The binder covers a cleft on the putative N-acetyltransferase YsnE, where strands and loops offer backbone hydrogen bonds and the flanking helices present a mix of nonpolar and charged side chains. The structures here are predictions, and every outcome comes from scoring their interfaces rather than from measurement.

Target sequence: MPARATDTPYRIIPADPKGPDATALLSASHALMQSLFPPEDNFFLDIDALCAPDIRFFVAMEGTTCLGTGALALRDGYGEVKSMFVDEVARGRGMADAILRRIEGEARSLGLAALKLETGNVLHAAHRLYARHGFTPCGPFGDYPNSPSSIFMEKAL

Starting binder, an 89-residue minibinder: MSFREKLKKALREKEDKEEIYKIGLEAFKEFALDKLGIDYEEEMAEFEDIVMSALKRQAEKMSEGETIDEVLLKVYKAYKEAKTAEAIR

Modelled complex:
């Protein structure tokens, strides 16, 4: 018997961001962000950027249904968590946790020293997700502005 | 005057943004109870944060033909999804 949510029926697999299921999830994510934040505060990667060789893109499957996304972007000295989203009907069942564990596993297998992320200040469920996975607050990184609506977090690997 | 009527007036007269958002929060609670049967009696910091963020965006995007109820429904939809979103911007 699986002992925890980490042994769920979800398969977290590499995928093409241009696939119709991934595109639909990414579009839903972008619409949510646009409903909460002005354009200058949105930093999501477009689909072409997610197809770049520095991106490891994953989807979360429950059976044949694609219900979540997440990506690892290779940066100079760290990995950045990007494009995390779980369909509303699948939330609260450990899918985001499974996606994040897959991303962390990928980052460790590549020898990356840290993971970093930026997300919106009002996305409190996301803050709790990252905190329970060992991320802690940090300052802006890379080319991110120090926006009042941004929360930056990091995790040493 | 109901809070939705106050919000409509405040937006039309371009009152102070902070005042508009305070009225908007009360209008949202009124709309939710009246139209959706949801009573947001207890205020939580996270609830107010999300609703205010959505109100700001939807008020900025409000078109000439939209009713206040249509705008508040967009706020509700944004709030409902945002409160459980484990997403990255």
């Amino acid at each position: 018997m699986p002992a925890r949510a980490t042994d769920t029926p979800y398969r977290i697999i590499p995928a093409d961001p241009k696939g119709p299921d991934a595109t639909a999830l990414l579009s839903a994510s972008h619409a949510l962000m646009q409903s909460l934040f002005p354009p200058e505060d949105n930093f999501f990667l477009d689909i072409d950027a997610l197809c770049a060789p520095d991106i490891r893109f994953f989807v979360a499957m429950e059976g044949t249904t694609c219900l979540g996304t997440g990506a690892l972007a290779l940066r100079d000295g760290y990995g950045e968590v990007k494009s995390m989203f779980v369909d509303e009907v699948a939330r609260g069942r450990g899918m985001a946790d499974a996606i994040l564990r897959r991303i962390e596993g990928e980052a460790r297998s590549l020898g990356l020293a840290a993971l970093k992320l930026e997300t919106g200040n009002v996305l409190h469920a996301a803050h709790r997700l990252y905190a329970r996975h060992g991320f802690t607050p940090c300052g802006p990184f890379g080319d991110y502005p120090n926006s009042p609506s941004s929360i930056f977090m990091e995790k040493a690997l | 005057m109901s809070f939705r009527e106050k919000l409509k007036k405040a937006l039309r007269e371009k009152e102070d943004k902070e005042e508009i958002y305070k009225i908007g929060l009360e209008a949202f609670k009124e709309f939710a109870l009246d139209k959706l049967g949801i009573d947001y009696e207890e205020e939580m910091a996270e609830f107010e944060d999300i609703v205010m963020s959505a109100l700001k965006r939807q008020a900025e995007k409000m078109s000439e033909g939209e009713t206040i109820d249509e705008v508040l429904l967009k706020v509700y939809k944004a709030y409902k999804e945002a409160k459980t979103a484990e997403a990255i911007r």

At the start, binder helix 4 lies across target residues Q34 to P38, V122 and H124, while helix 5 meets target L32, L36 and R91. The binder's tail, A85 to R89, reaches into the cleft. Each step mutates the template, meaning the best design so far, and all mutations are in the binder.

Step 1: What does I88->T, in the tail, do to computed binding?

Result: It goes up, and this design becomes the template. Isoleucine rests against target V81, K82, M84, L117 and Y130. Threonine keeps the V81 and M84 contacts, including the backbone pairing with M84, and adds side-chain hydrogen bonds to the backbone of target S83 and M84. Binder R89 also gains a backbone bond with target E118. The new bonds appear to outweigh the lost packing.

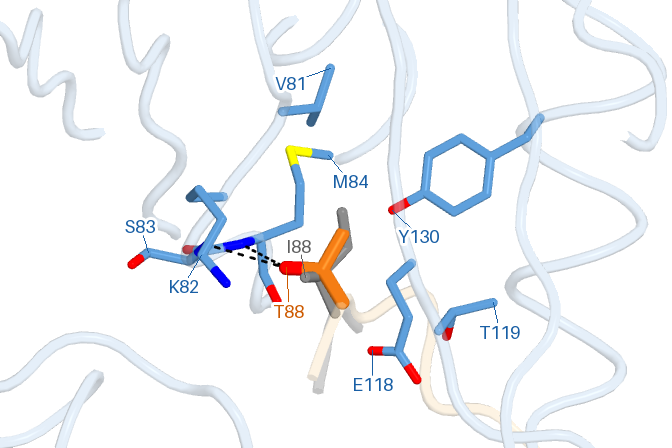
Binder I88->T, with the old side chain in gray, the new one in orange, and target residues including V81, S83 and M84 in blue. Throughout, dashed lines are the polar contacts of just the one model drawn; only those that persist from model to model count as bonds in the text.

Step 2: How do A78->F and T84->S, both in helix 5, fare together?

Result: The pair is superior by the score and is carried forward. Alanine only grazes the target, whereas phenylalanine reaches far enough to lie against target L32 and S35. Serine keeps threonine's hydrogen bond to target R91, while binder E46 loses its contacts with target H124 and R128. The ring's packing is a plausible source of the gain, but neither mutation is tested alone.

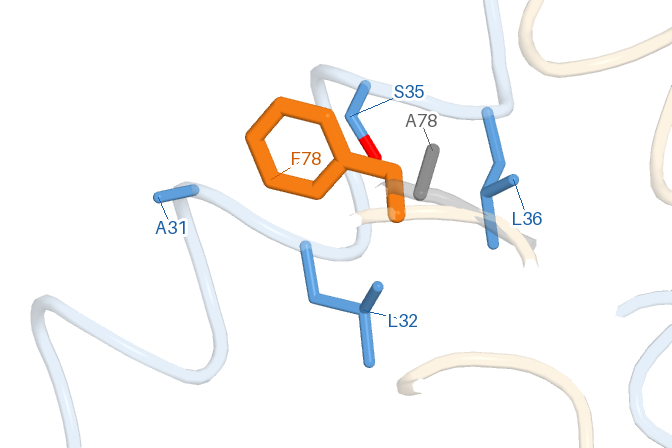
Binder A78->F beside target A31, L32, S35 and L36.

Step 3: What follows from Q58->N in helix 4?

Result: Computed binding stays about level, and the template is unchanged. Both amides form a hydrogen bond to the backbone of target S35, so either length seems to serve.

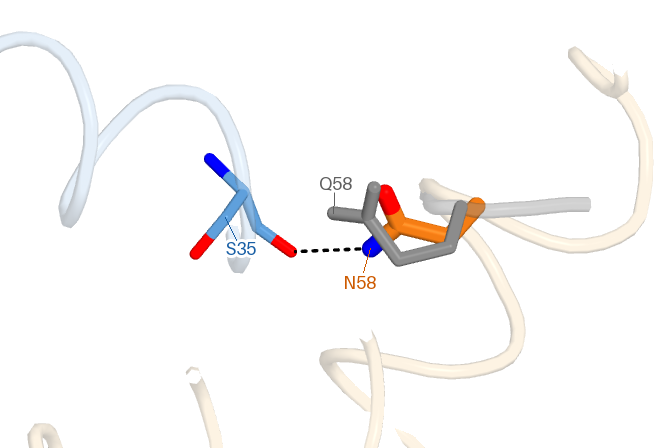
Binder Q58->N with target S35.

Step 4: How does the design respond to F78->Y in helix 5 and R89->T at the tail's tip?

Result: It scores about the same, so the template stays. Tyrosine covers target L32 and S35 as phenylalanine does. Arginine's wide network, including a salt bridge to target E118 and hydrogen bonds to D41, S149 and S150, disappears. T89 instead takes the site at target V81, S83 and M84 that binder T88 holds in the template. The tail apparently slips by a residue, which may compensate for the loss.

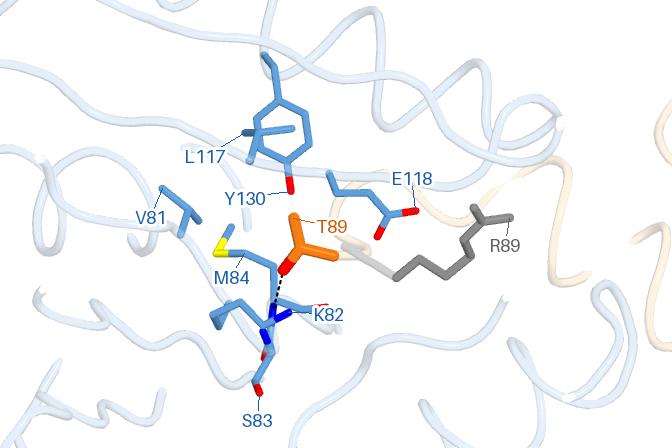
Binder R89->T among target V81, S83, M84 and E118.

Step 5: What is the effect of K22->E in helix 2, R57->M in helix 4 and E81->Q in helix 5?

Result: Computed binding rises, and all three enter the template. Position 22 has no stable target contact either way. Methionine retains arginine's packing along target S35 to P38 but gives up its hydrogen bonds to the backbone of Q34 and F37; binder K61 now bonds to that Q34 backbone. Glutamine loses a salt bridge to target R91 but removes a negative charge near target E88. Relief of that repulsion may help, though the contributions cannot be separated.

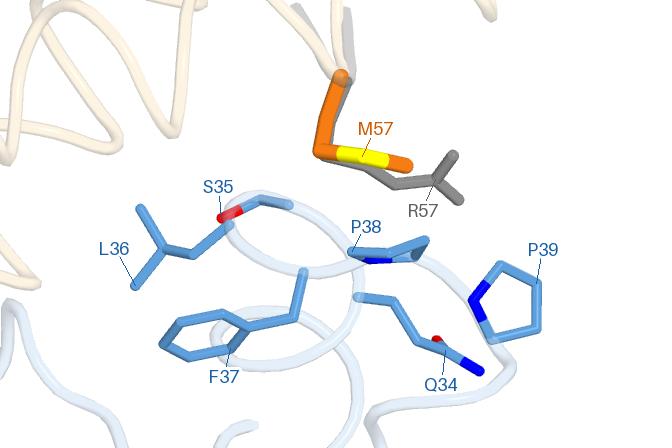
Binder R57->M along target Q34 to P39.

Step 6: Where do A54->R and M57->Q in helix 4, with E86->L in the tail, leave the design?

Result: It is far inferior by the score and is set aside. R54 adds hydrogen bonds to the backbone of target S35 and L36, but Q57 lets go of the patch that methionine covers. Leucine moves toward target V86 and R91, giving up glutamate's contact with L129 and salt bridge to R132. Either loss could account for the drop, as could the cost of fitting a bulky arginine.

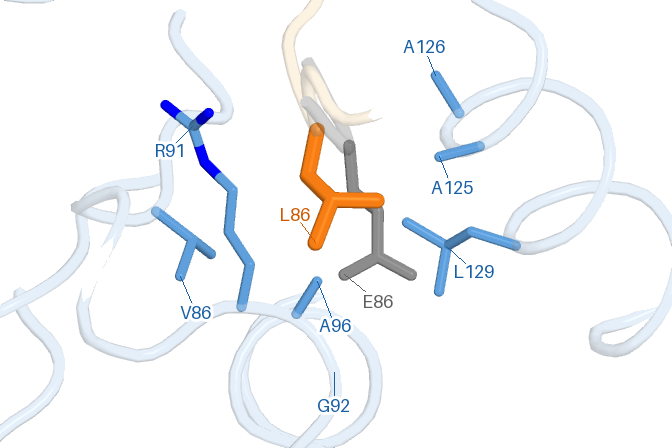
Binder E86->L with target V86, R91, A96, A125 and L129.

Step 7: Does K83->F in helix 5 alter computed binding?

Result: It goes down, and K83 stays. Both side chains merely brush target A125. Binder D49 loses its packing against target H124, but the contacts offer no clear explanation for the decline.

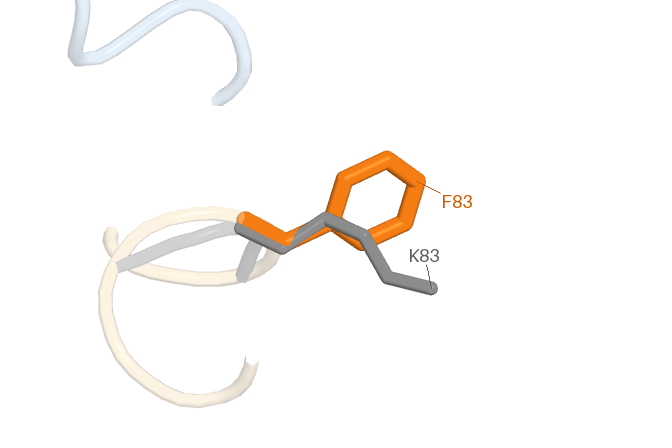
Binder K83->F, with no target residue near enough to draw.

Step 8: What comes of I50->K in helix 4 plus A87->G in the tail?

Result: Computed binding falls steeply, and neither mutation is kept. In the template, I50 sits against target V122 and H124, and the A87 backbone bonds to target T119. The mutant cannot be placed reliably on the target, so its contacts are unknown. A charge on a largely nonpolar patch and a more flexible tail are both possible causes.

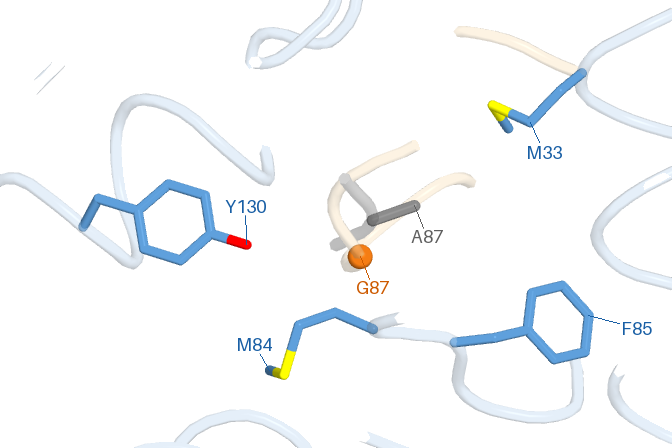
Binder A87->G with target M33, M84, F85 and Y130.

Step 9: How does K80->R in helix 5 compare with the template?

Result: The two are roughly tied, and K80 remains. Lysine and arginine both carry a positive charge and only skim target E88, so the swap probably changes little at this edge of the interface.

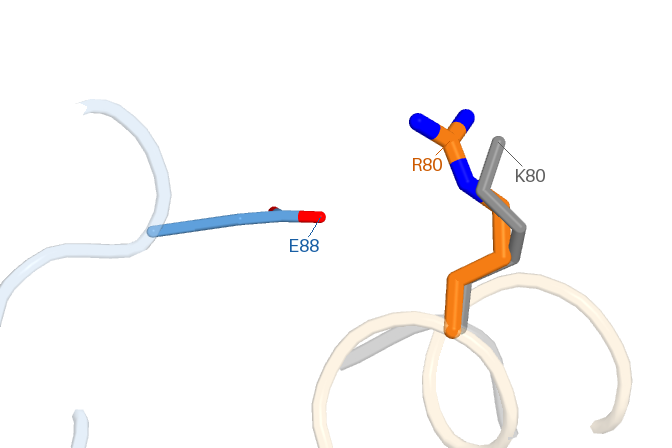
Binder K80->R near target E88.

Step 10: What happens with K80->H in helix 5 and E86->P in the tail?

Result: The design is inferior by the score and is dropped. Histidine stays at the margin, near target E88 and R91. Proline contacts target V86, R91 and A96 but cannot make the salt bridge to R132. Binder T88 also loses its backbone pairing with target M84, although binder E46 regains target H124 and R128. As in step 6, removing E86 accompanies a decline, which suggests that its charge matters without isolating it.

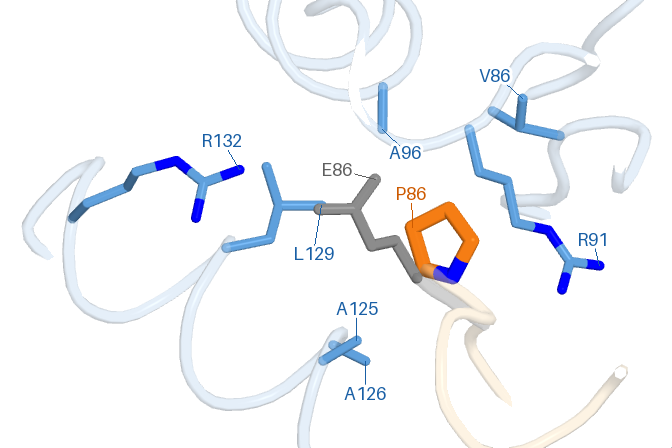
Binder E86->P with target V86, R91, A96 and R132.

Step 11: How does Q81->T in helix 5 combine with T88->I in the tail?

Result: Computed binding goes down sharply, and the template holds. No dependable placement emerges, so the new contacts cannot be read. Isoleucine lacks the hydroxyl that bonds to the backbone of target S83 and M84, and step 1 already favors threonine here. Replacing Q81, which meets target L32 and R91, may add to the cost.

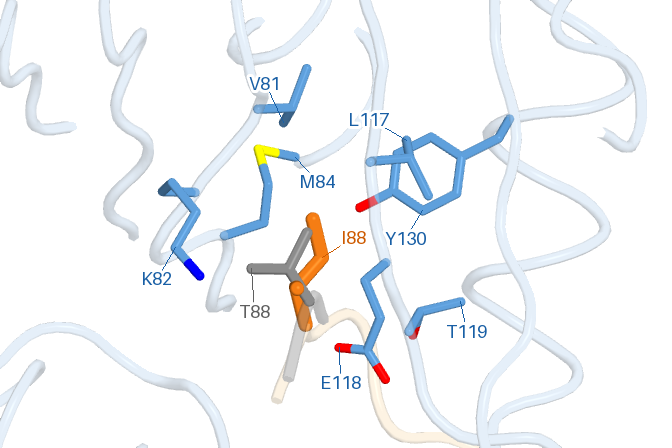
Binder T88->I among target V81, K82, M84, L117 and Y130.

Step 12: What do D49->E in helix 4 and F78->A and S84->G in helix 5 do together?

Result: They lower computed binding and are not kept. Glutamate preserves aspartate's contact with target V122 and hydrogen bond to H124, though neither it nor binder I50 now packs against that histidine. Alanine gives up most of the contact with target L32 and S35, and glycine loses the hydrogen bond to target R91. Any of these losses may contribute, and glycine may also loosen the helix.

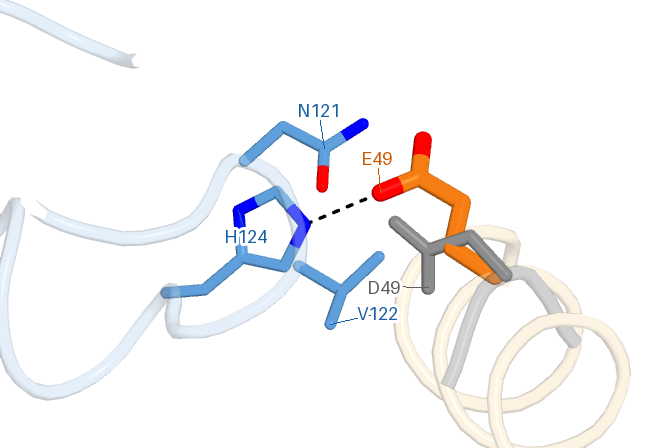
Binder D49->E beside target N121, V122 and H124.

Step 13: How does A85->I, at the base of the tail, score?

Result: It is inferior to the template, so alanine stays. Isoleucine keeps the backbone bond with target A126 and adds packing against target L32, F85 and R91. However, binder S84 stops packing against R91, and binder T88 loses its backbone pairing with target M84. The extra bulk seems to nudge the tail out of position.

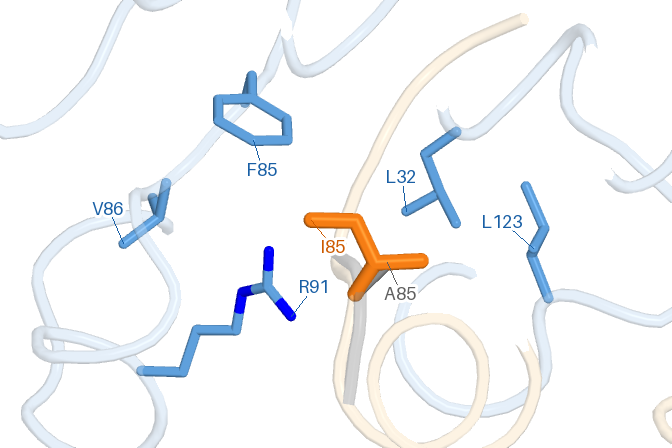
Binder A85->I with target L32, F85 and R91.

Step 14: What does T88->M do in the tail?

Result: Computed binding declines, and threonine is retained. Methionine touches more of the cleft, adding target K82, L117, T119 and Y130, but lacks threonine's side-chain bonds to the backbone of S83 and M84. Binder R89 also loses its backbone bond with target E118. This resembles the starting isoleucine and supports the view that hydrogen bonding counts for more here than nonpolar surface.

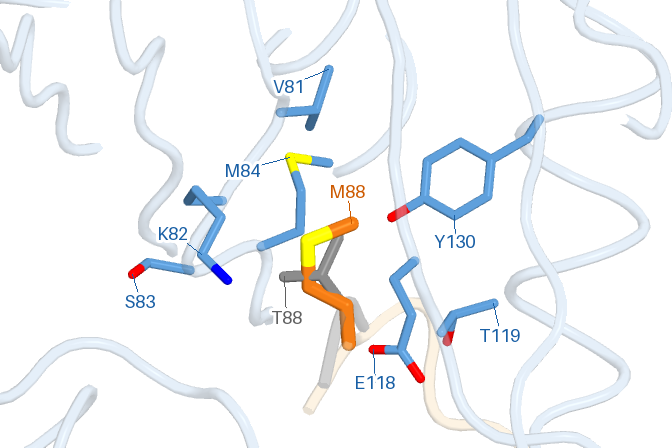
Binder T88->M among target V81, K82, S83, M84 and Y130.

Step 15: How do D49->L and K61->Q, both in helix 4, affect the design?

Result: By the score it is far inferior, and it is discarded. Leucine makes only glancing contact with target V122 and H124 and cannot form aspartate's hydrogen bond to the histidine. Glutamine loses lysine's bond to the backbone of target Q34. Binder E46 regains its salt bridge to target R128, apparently without making up for these losses.

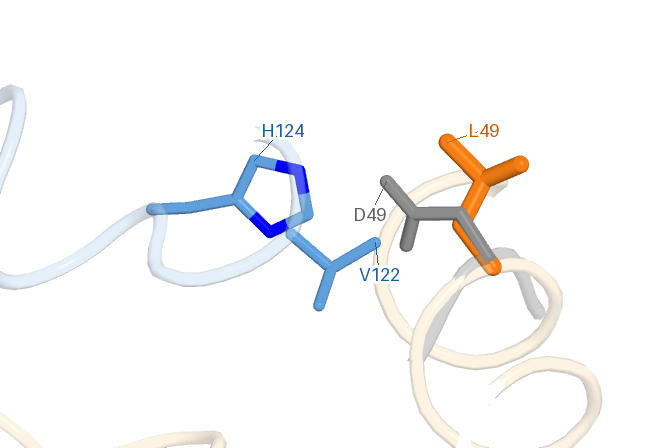
Binder D49->L beside target V122 and H124.

Step 16: What about A54->I and K61->I in helix 4, with S84->T in helix 5?

Result: Computed binding is essentially unchanged, and the template stands. I54 rests on target L36, which alanine hardly reaches. I61 loses the bond to target Q34, and T84 keeps the bond to target R91. The K61 bond thus looks dispensable, pointing to D49->L as the likelier cause in step 15, although the new packing could mask a loss here.

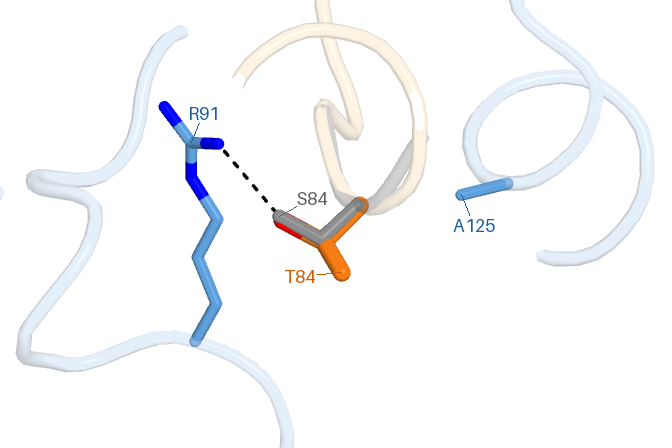
Binder S84->T with target R91 and A125.

Step 17: What is the outcome of T88->W in the tail?

Result: Computed binding drops a long way, so T88 stays. Tryptophan leaves threonine's site at target V81, S83 and M84 and lies instead against L32, M33, F85, R91 and L123. Binder S84 and E86 lose packing as well. The ring is probably too large for the original site and forces the tail to rearrange.

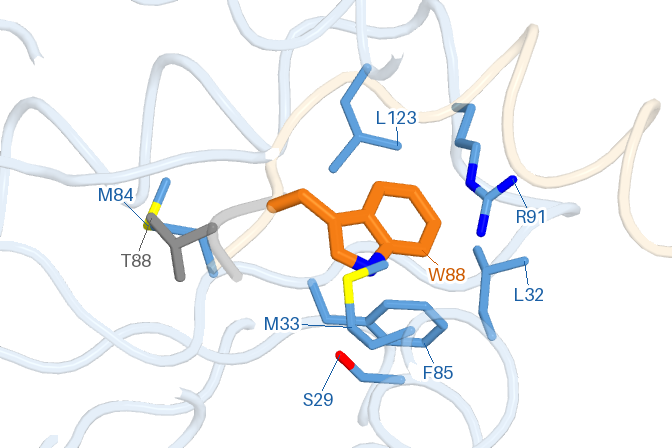
Binder T88->W among target L32, M33, F85, R91 and L123.

Step 18: How does D16->P in a loop fare with Q81->T and S84->T in helix 5?

Result: The combination is far inferior by the score and is not adopted. Position 16 makes no lasting target contact before or after. T81 keeps glutamine's contacts with target L32 and R91 and adds a hydrogen bond to R91, to which T84 also stays bonded. Binder I50 loses contact with target H124, but that also occurs in step 16, so the contacts do not explain the fall. Q81->T is shared with step 11 and may suit the helix poorly, though proline could also disturb the fold.

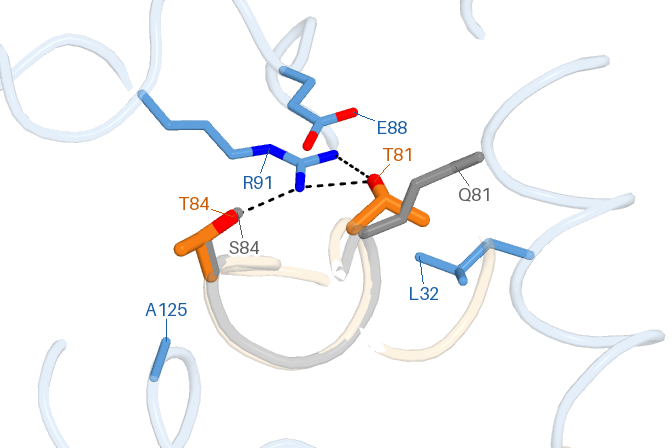
Binder Q81->T and S84->T with target L32, E88, R91 and A125.

The best design overall is the template from step 5, carrying K22->E, R57->M, A78->F, E81->Q, T84->S and I88->T. It is far superior to the start by the score, and its interface is predicted with confidence.

Final binder sequence: MSFREKLKKALREKEDKEEIYEIGLEAFKEFALDKLGIDYEEEMAEFEDIVMSALKMQAEKMSEGETIDEVLLKVYKFYKQAKSAEATR

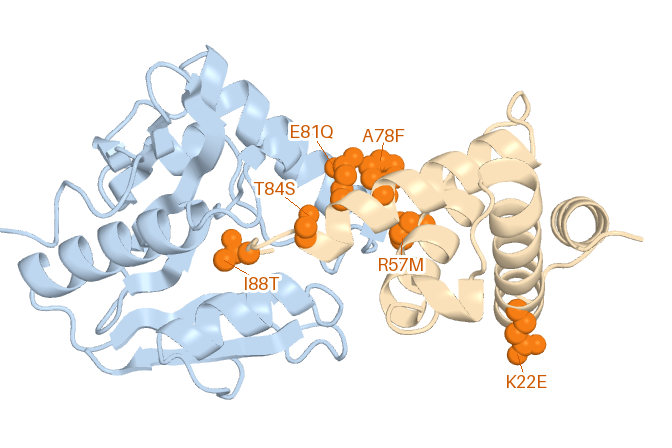
The whole final complex, with the target in pale blue, the binder in pale orange, and side chains that differ from the start as orange spheres.

Against this target, the predictions favor a tail held in the cleft by hydrogen bonds. The clearest preference is threonine at binder position 88, bonding to the backbone of target S83 and M84. Small alanine suits position 85 and, on evidence from combined mutations, so do alanine at 87 and glutamate at 86, facing target R132. Binder R89 makes extensive contacts, although a rearranged tail ending in threonine scores similarly.

Along the helices, where most mutations are tested in groups, the favored binder has D49 and nonpolar I50 against target V122 and H124, M57 over target S35 to P38, and an aromatic ring at 78 against target L32 and S35. Beside target R91, it has neutral Q81 and a small hydroxyl side chain at 84. Positions 58 and 80 accept conservative swaps. The predictions disfavor larger nonpolar residues at 85 and 88 and phenylalanine at 83, along with combinations that put threonine at 81, introduce glycine at 84 or 87, or remove the acid at 49 or 86.